Side-chain replacements in a minibinder against a plasmid-related protein

The target was a plasmid-related protein from Pseudomonadota.

Target sequence: MHGLRRPLRILVGLPQLAELLHHSPDGLRVALRTSQPYALQIRQARVKIGRRVYFRTADIASYLSQAAA

Starting binder sequence: GEEEEEIIVMKNISIKEVKEVRKKYGKILKEAAKEILKKNKDPTQEDVVKAAKKILKKLIKKNGKISSKSRKKLYYLIIFNLVIYIEKIKKQ

Backbone model:
């Protein structure tokens, strides 16, 4: 399954991602530590820049397109 | 091309704003995503940015002048929504 061929360098923060997934920021942090398939996929989108954690928008959009829900 | 070294970090936007832009301009965004995919089945960041700037220019013409800060925010909201539509269409 191919999303965009090269990862887009467009990022979204953890609070924004949590809102999109209907989680609190802390709730999302907890969920992402699980072994659930969606957690694995979202962790693959994660990019750490200094002390801040971001997520590649293209990878999140791919996840959301798959979930369609 | 060759100047794609920058990382675009969408700060000072909310998912509420992303959804509002999608609700308001979804038809334009969806059609632009379709055109991007027609030209290249594996679009790059440059393809998305180029389309977003074009849409932004059209919206500013339609809706009048906006501040530099609001323009940058709208640009990011367009980009985020274009990526969403591209991924949705690719799944079809």
């Amino acid at each position: 399954m191919h999303g965009l061929r090269r990862p887009l360098r467009i990022l979204v923060g953890l609070p924004q991602l949590a809102e999109l997934l209907h989680h609190s920021p802390d709730g999302l942090r907890v969920a992402l530590r699980t072994s659930q398939p969606y957690a694995l996929q979202i962790r693959q989108a994660r990019v750490k820049i200094g002390r801040r954690v971001y997520f590649r928008t293209a990878d999140i959009a791919s996840y959301l397109s798959q979930a369609a829900a | 091309g060759e100047e794609e070294e920058e990382i675009i970090v969408m700060k000072n936007i909310s998912i509420k704003e992303v959804k509002e832009v999608r609700k308001k301009y979804g038809k334009i965004l969806k059609e632009a995503a379709k055109e991007i995919l027609k030209k290249n089945k594996d679009p790059t960041q440059e393809d998305v940015v180029k389309a977003a700037k074009k849409i932004l220019k059209k919206l500013i013409k339609k809706n009048g002048k906006i501040s530099s800060k609001s323009r940058k925010k709208l640009y990011y909201l367009i980009i985020f929504n274009l990526v969403i539509y591209i991924e949705k269409i690719k799944k079809q």

All structures and effects on binding described here were predicted by computation, and none was measured.

The first candidate combined p.Ile8Val, in the binder's first strand, with p.Ile15Val, in its first helix. The starting design, which served as the template, could not be placed reliably on the target, so neither isoleucine had known partners. The change was predicted to hurt binding. Each replacement removed one carbon from a branched side chain, but the candidate's position was also uncertain, and no contact explained the loss.

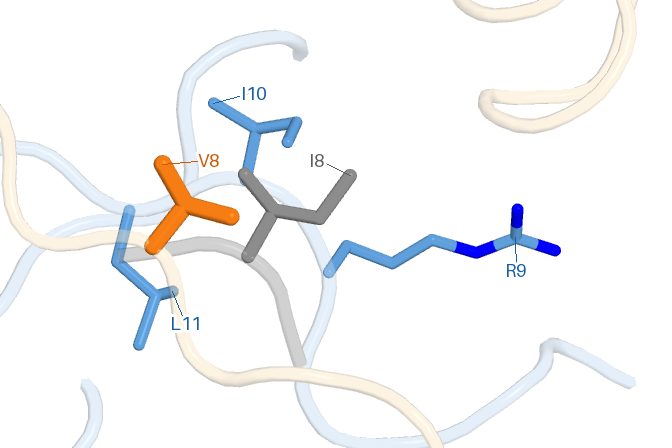
The site of p.Ile8Val beside target Arg9, Ile10 and Leu11, with the old side chain in gray, the new one in orange and target residues in blue. Throughout, dashed lines are the polar contacts of just the one model drawn; the description keeps to bonds found in a majority of the models.

The next candidate carried p.Val49Phe alone, in the binder's second helix, where the valine had no established contacts. Its predicted affinity was lower than the template's. No dependable binding mode emerged. The aromatic ring may have been too bulky for a site built around valine.

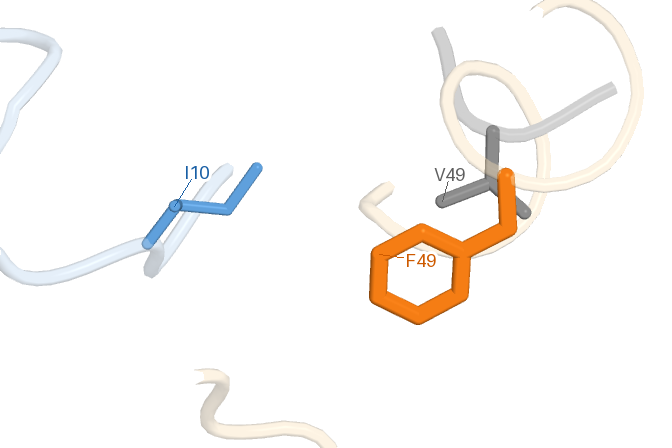
The site of p.Val49Phe beside target Ile10.

The replacements p.Gln45Asn and p.Phe80Leu altered the binder's second and third helices, at residues whose partners were unresolved. Set against the template, this candidate was a weaker binder in the prediction. Both side chains had become smaller, but without a settled complex the loss could not be traced to either.

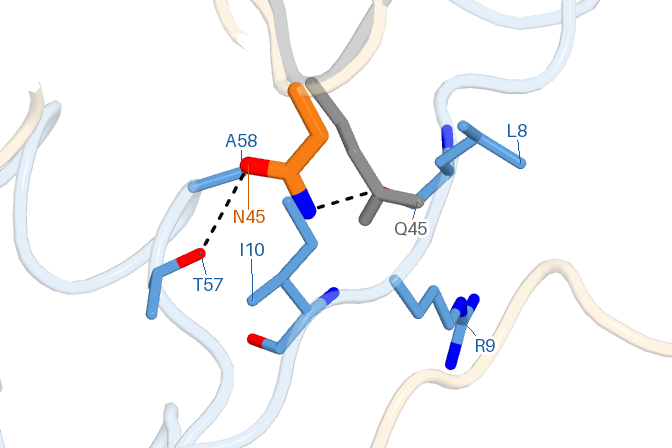
The site of p.Gln45Asn with target Leu8, Arg9, Ile10, Thr57 and Ala58, the old binder superposed on the new pose.

In the third helix, p.Ile84Leu exchanged another residue of unknown contacts for its isomer. With this replacement, the complex was expected to be about as stable as before. Size and hydrophobicity were conserved, the binder's placement remained doubtful, and the template was kept.

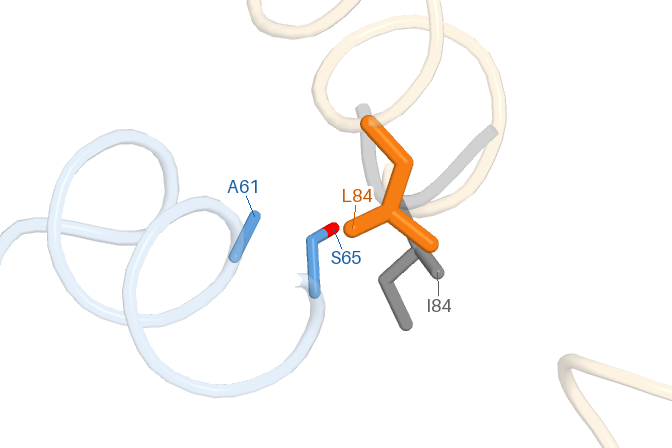
The site of p.Ile84Leu near target Ala61 and Ser65.

The replacement p.Asp42Asn removed a negative charge from a binder loop with no known hold on the target. The model indicated an interface of about the same strength. It still gave no trustworthy arrangement of the chains, and the replacement was not retained.

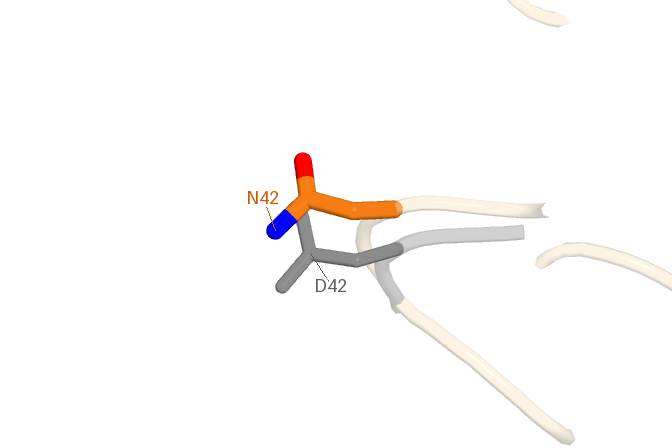
The site of p.Asp42Asn, with the old binder superposed on the new pose and no target residue near enough to draw.

Another candidate joined p.Asp42Thr in that loop to p.Gln45Gly and p.Lys88Arg in the second and third helices, none at a position with defined contacts. Together they were predicted to be roughly neutral for binding and were set aside. Because neither design docked convincingly, tolerance of glycine said little about what binder position 45 could offer.

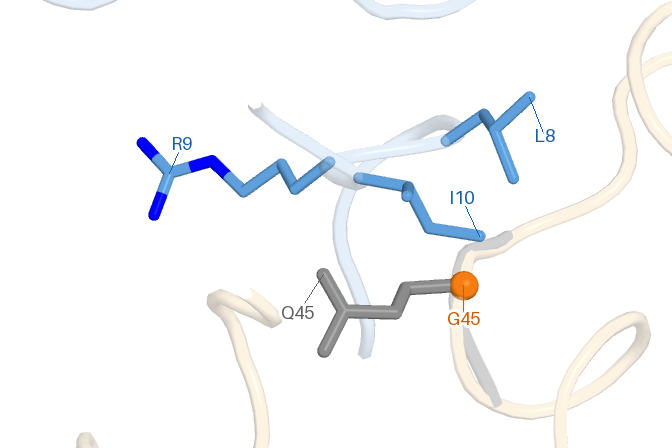
The site of p.Gln45Gly with target Leu8, Arg9 and Ile10, the old binder superposed on the new pose.

Next, p.Ile8Phe enlarged a strand residue while p.Glu87Gln and p.Lys91Asn removed charges from the third helix. The partners of the original residues were undetermined. The candidate's computed affinity fell below the template's. Its pose was no more definite, leaving the effects of bulk and charge unresolved.

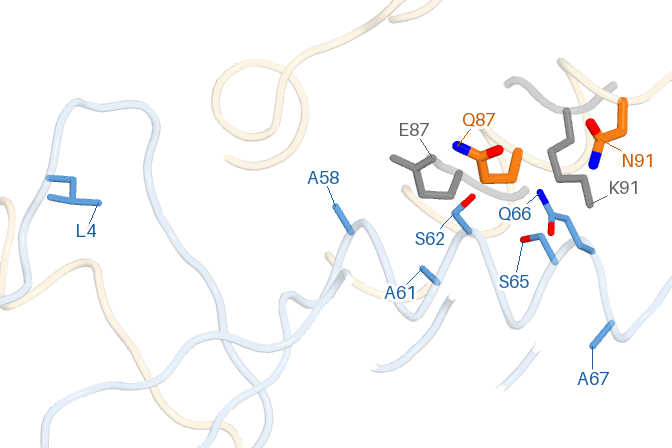
The sites of p.Glu87Gln and p.Lys91Asn near target residues including Ala61, Ser62, Ser65 and Gln66.

The strand replacement p.Ile8Val was then paired with p.Glu5Asp and p.Lys11Met in the flanking loops, again at residues without assignable contacts. This candidate was modelled as a weaker binder than the template and had no secure position on the target. Valine at binder position 8 had now accompanied a loss twice, though never on its own.

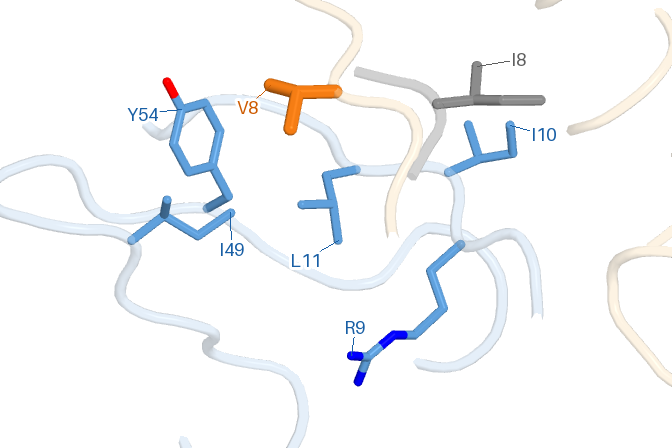
The site of p.Ile8Val with target Arg9, Ile10, Leu11, Ile49 and Tyr54.

The following candidate placed p.Ile13Gln in a loop and p.Val83Phe and p.Glu87Trp a turn apart on the third helix. What the old residues touched was unknown. With these replacements, the complex was expected to be less stable. Neighbouring aromatic rings might have crowded one another, but the geometry was too uncertain to show this.

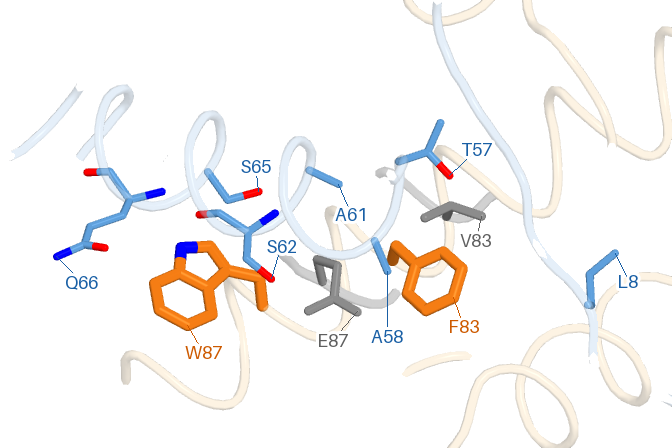
The sites of p.Glu87Trp and p.Val83Phe near target residues including Thr57, Ala58, Ala61 and Ser62.

The replacements p.Glu5Gln, p.Val9Trp and p.Val83Tyr neutralized a loop residue and enlarged valines in the first strand and third helix, all without known partners. According to the model, they weakened the interface. The added aromatic surface produced no credible complex, and no single cause could be identified.

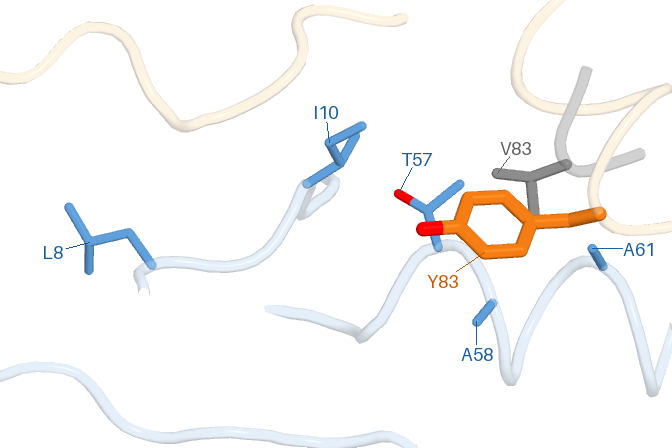
The site of p.Val83Tyr with target Leu8, Ile10, Thr57, Ala58 and Ala61.

Tested alone, p.Lys11Leu made a binder loop residue of undefined contacts hydrophobic. The change was predicted to hurt binding, so the starting design remained the template. The loss belonged to this replacement, although the still uncertain pose supplied no structural reason.

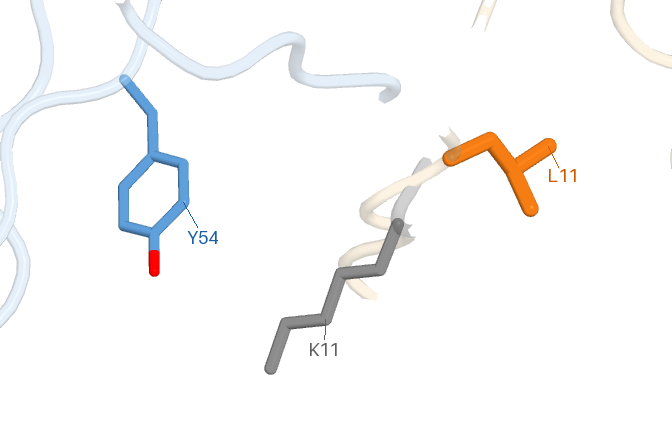
The site of p.Lys11Leu beside target Tyr54.

The next candidate combined p.Met10Leu, just after the first strand, with p.Val83Phe in the third helix. Neither original residue had identifiable partners. The predicted affinity was far higher than the template's, and this candidate became the new template. The binder now took up a well-defined position. Its Leu10 lay against target Ile10, Val12 and Thr57 and formed a main-chain hydrogen bond with target Leu11, while its Phe83 rested on target Ile10, Thr57 and Ala58. The two side chains thus converged on one largely nonpolar patch, and burying it probably anchored the binder. Neither could take sole credit: leucine was not tested alone, and phenylalanine had already appeared in an unfavorable combination.

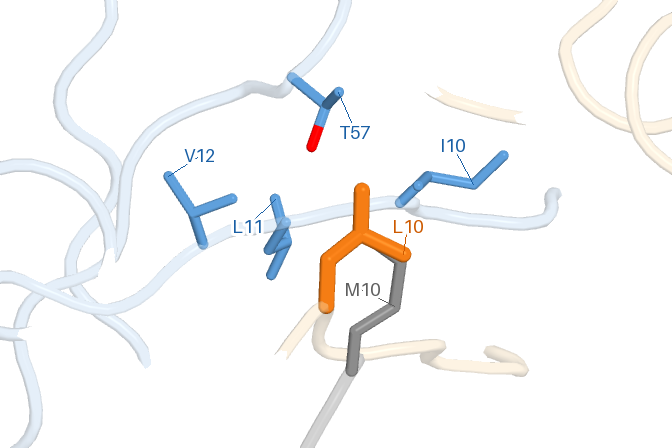
The site of p.Met10Leu with target Ile10, Leu11, Val12 and Thr57.

On this template, p.Gln45Asp altered a second-helix residue that touched target Leu8 and Ile10 and hydrogen-bonded to the Ile10 backbone. The candidate was computed to be a stronger binder and became the template. Binder Asp45 kept the hydrogen bond and now contacted target Arg9 and Ile10. A short carboxylate is a good acceptor for a backbone amide, and the nearby arginine may have favored its charge, although no salt bridge appeared. The interface also shifted elsewhere. Binder Ile7 gained contact with target Leu11 and Ile49, whereas binder Ile15 drew back from target Leu20, binder Lys88 left target Ser65, and binder Glu46 lost a hydrogen bond to the target Leu8 backbone.

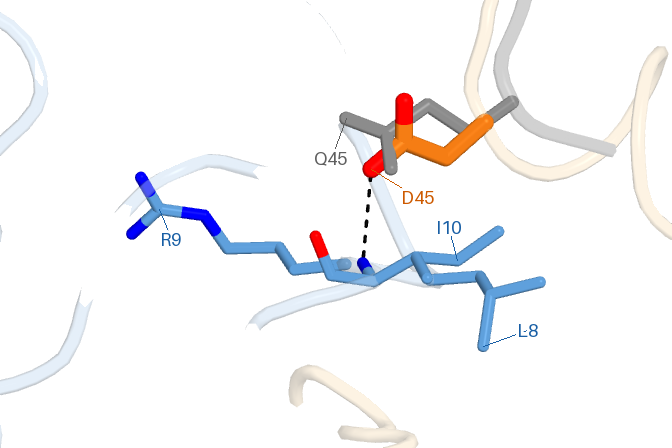
The site of p.Gln45Asp with target Leu8, Arg9 and Ile10.

The replacements p.Ile8Glu, p.Asp45Val and p.Glu87Leu were then made together. Binder Ile8 had leaned on target Leu8 and paired its backbone with target Arg9 and Leu11. Binder Asp45 had bonded to the target Ile10 backbone, and binder Glu87 to target Ser62. The resulting complex was expected to be far less stable, and the candidate was discarded. The binder could no longer be positioned with confidence. Plausibly, glutamate put a charge against a hydrophobic residue while valine removed a hydrogen-bond acceptor from the target's strand edge, but the three effects were not separated.

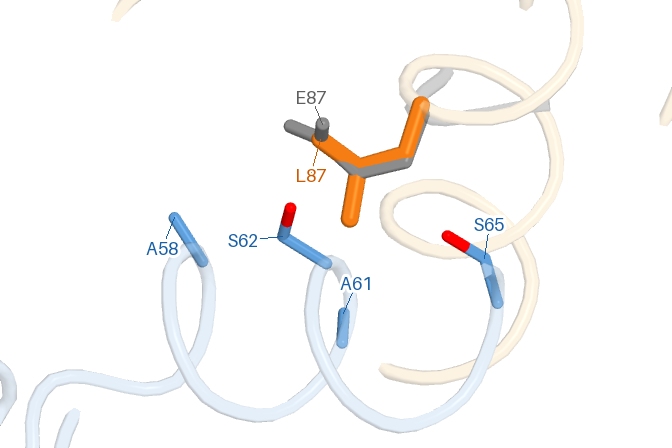
The site of p.Glu87Leu with target Ala58, Ala61, Ser62 and Ser65, the variant superposed on the earlier design's pose.

The pair p.Glu46Asp and p.Glu87Tyr changed a second-helix residue touching target Leu8 and the third-helix residue bonded to target Ser62. The model left the interface about as strong as before, and the template stood. Binder Asp46 still touched target Leu8. Binder Tyr87 gave up the hydrogen bond but extended across target Ser62, Ser65 and Gln66. Binder Phe80 also gained contact with target Ala61, while binder Lys91 lost target Gln66. These gains and losses may have cancelled.

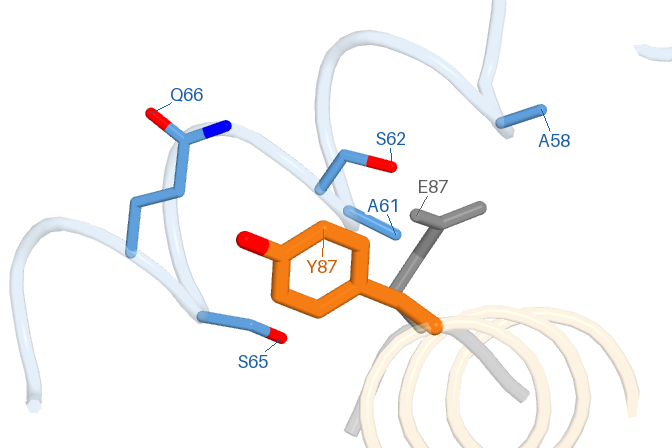
The site of p.Glu87Tyr with target Ala58, Ala61, Ser62, Ser65 and Gln66.

Another candidate carried p.Glu5Gln and p.Glu87Arg. In the template, binder Glu5 formed a salt bridge with target Arg9, and binder Glu87 held its hydrogen bond to target Ser62. The change was predicted to be about neutral for binding and was not adopted. Binder Gln5 bonded instead to the backbone of target Pro7, and binder Arg87 touched target Ser62 without a hydrogen bond. Neither original interaction seemed essential, perhaps because water competes effectively for polar groups at the rim of an interface.

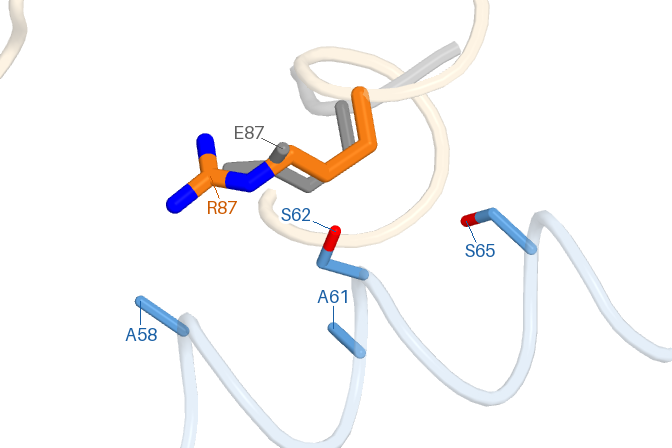
The site of p.Glu87Arg with target Ala58, Ala61, Ser62 and Ser65.

Next came p.Glu4Asn and p.Ser14Thr in binder loops, with p.Ile15Arg in the first helix. Binder Glu4 only grazed target Pro7, binder Ser14 lay against target Glu19, and binder Ile15 had marginal contact with target Leu20 and Leu64. The computed affinity was higher than the template's, and all three replacements were carried forward. Binder Asn4 made a hydrogen bond through its backbone to target Arg6, and binder Thr14 stayed on target Glu19. Binder Arg15 lay along target Leu20 and His22 and bonded to the Leu20 backbone, while binder Glu46 gained a salt bridge with target Arg5. Arginine can reach a backbone carbonyl that isoleucine cannot bond to, which may have contributed, but the gain belonged to the group.

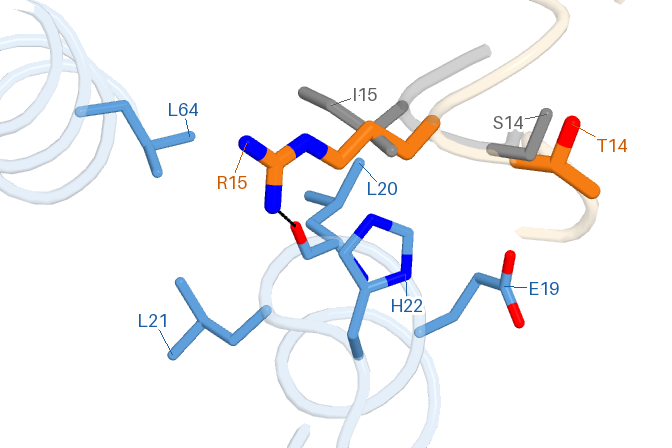
The sites of p.Ile15Arg and p.Ser14Thr with target Glu19, Leu20, Leu21, His22 and Leu64.

A further candidate combined p.Leu10Phe, p.Lys11Arg and p.Glu46Gln. Binder Leu10 had covered target Ile10 and Val12, binder Lys11 had only brushed target Gln16, and binder Glu46 had contacted target Leu8 and paired with target Arg5. Set against the template, the candidate was a far weaker binder in the prediction and was rejected. Binder Phe10 kept target Ile10 and the main-chain bond to Leu11 but touched Thr57 in place of Val12. Binder Arg11 remained peripheral, and binder Gln46 lost the salt bridge. At target Ser62, the bond from binder Glu87 gave way to one from binder Lys91 to the backbone. The rigid ring may have fitted the central patch poorly, although these modest contact changes did not fully explain so large a loss.

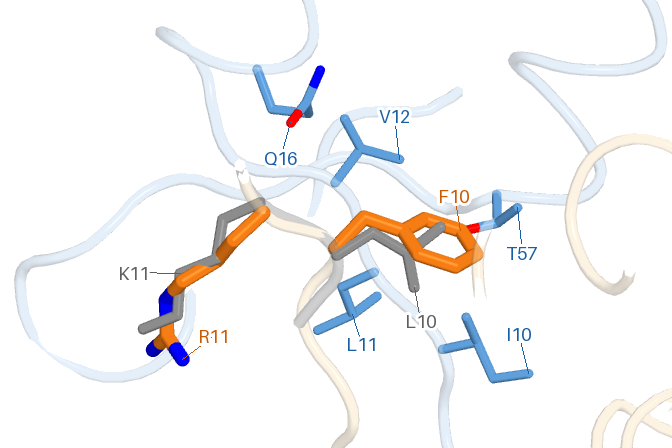
The sites of p.Leu10Phe and p.Lys11Arg with target Ile10, Leu11, Val12, Gln16 and Thr57.

Near the binder's amino terminus, p.Glu3Pro replaced a loop residue that scarcely reached target Arg6. With proline there, the complex was expected to be about as stable as before, and the template was kept. Binder Pro3 made no persistent contact, and the salt bridge between binder Glu46 and target Arg5 disappeared. That bridge therefore seemed dispensable, and its loss alone was unlikely to explain the preceding result.

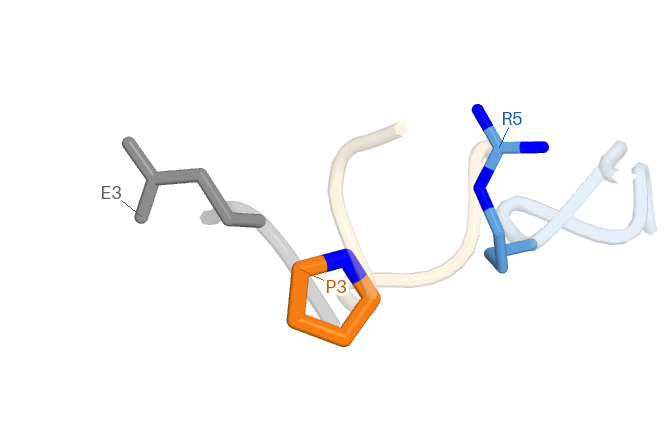
The site of p.Glu3Pro near target Arg5, the old binder superposed on the new pose.

The best design overall carried p.Glu4Asn, p.Met10Leu, p.Ser14Thr, p.Ile15Arg, p.Gln45Asp and p.Val83Phe. It was predicted to bind far better than the starting design, with a confidently modelled interface.

Final binder sequence: GEENEEIIVLKNITRKEVKEVRKKYGKILKEAAKEILKKNKDPTDEDVVKAAKKILKKLIKKNGKISSKSRKKLYYLIIFNLFIYIEKIKKQ

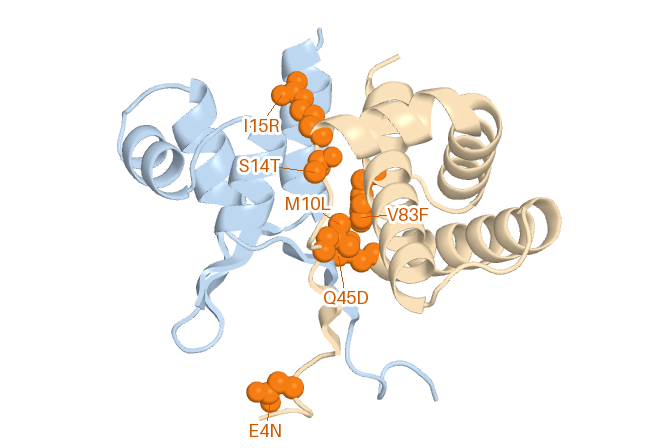
The whole final complex, with the target in pale blue, the binder in pale orange and side chains that differ from the start as orange spheres.

Taken together, the predictions favored a binder that paired with the target's strand and buried the nonpolar surface beside it. Binder Glu6, Ile8 and Leu10 supplied main-chain hydrogen bonds to target Pro7, Arg9 and Leu11. Target Ile10 lay at the centre, surrounded by binder Leu10, Val49, Ile79 and Phe83, and the largest predicted gain came from leucine at position 10 together with phenylalanine at 83. Binder Phe80 and Ile84 extended the hydrophobic cover over target Leu20, Thr57, Ile60, Ala61 and Leu64.

Among polar residues, the predictions favored aspartate at binder position 45, bonded to the target Ile10 backbone, which was the only improvement isolated to one replacement. Arginine at binder position 15, reaching the target Leu20 backbone, was favored in company with Asn4 and Thr14. Binder positions 3, 5 and 87 appeared more tolerant, and the salt bridges to target Arg5 and Arg9 seemed optional.

The predictions argued against phenylalanine at binder position 49 and leucine at 11, each unfavorable alone, albeit before a reliable pose existed. Every candidate that replaced binder Ile8 or Lys11 also fared worse. The steepest predicted losses came from combinations that disturbed the centre, one including glutamate at binder position 8 and valine at 45, the other phenylalanine at 10.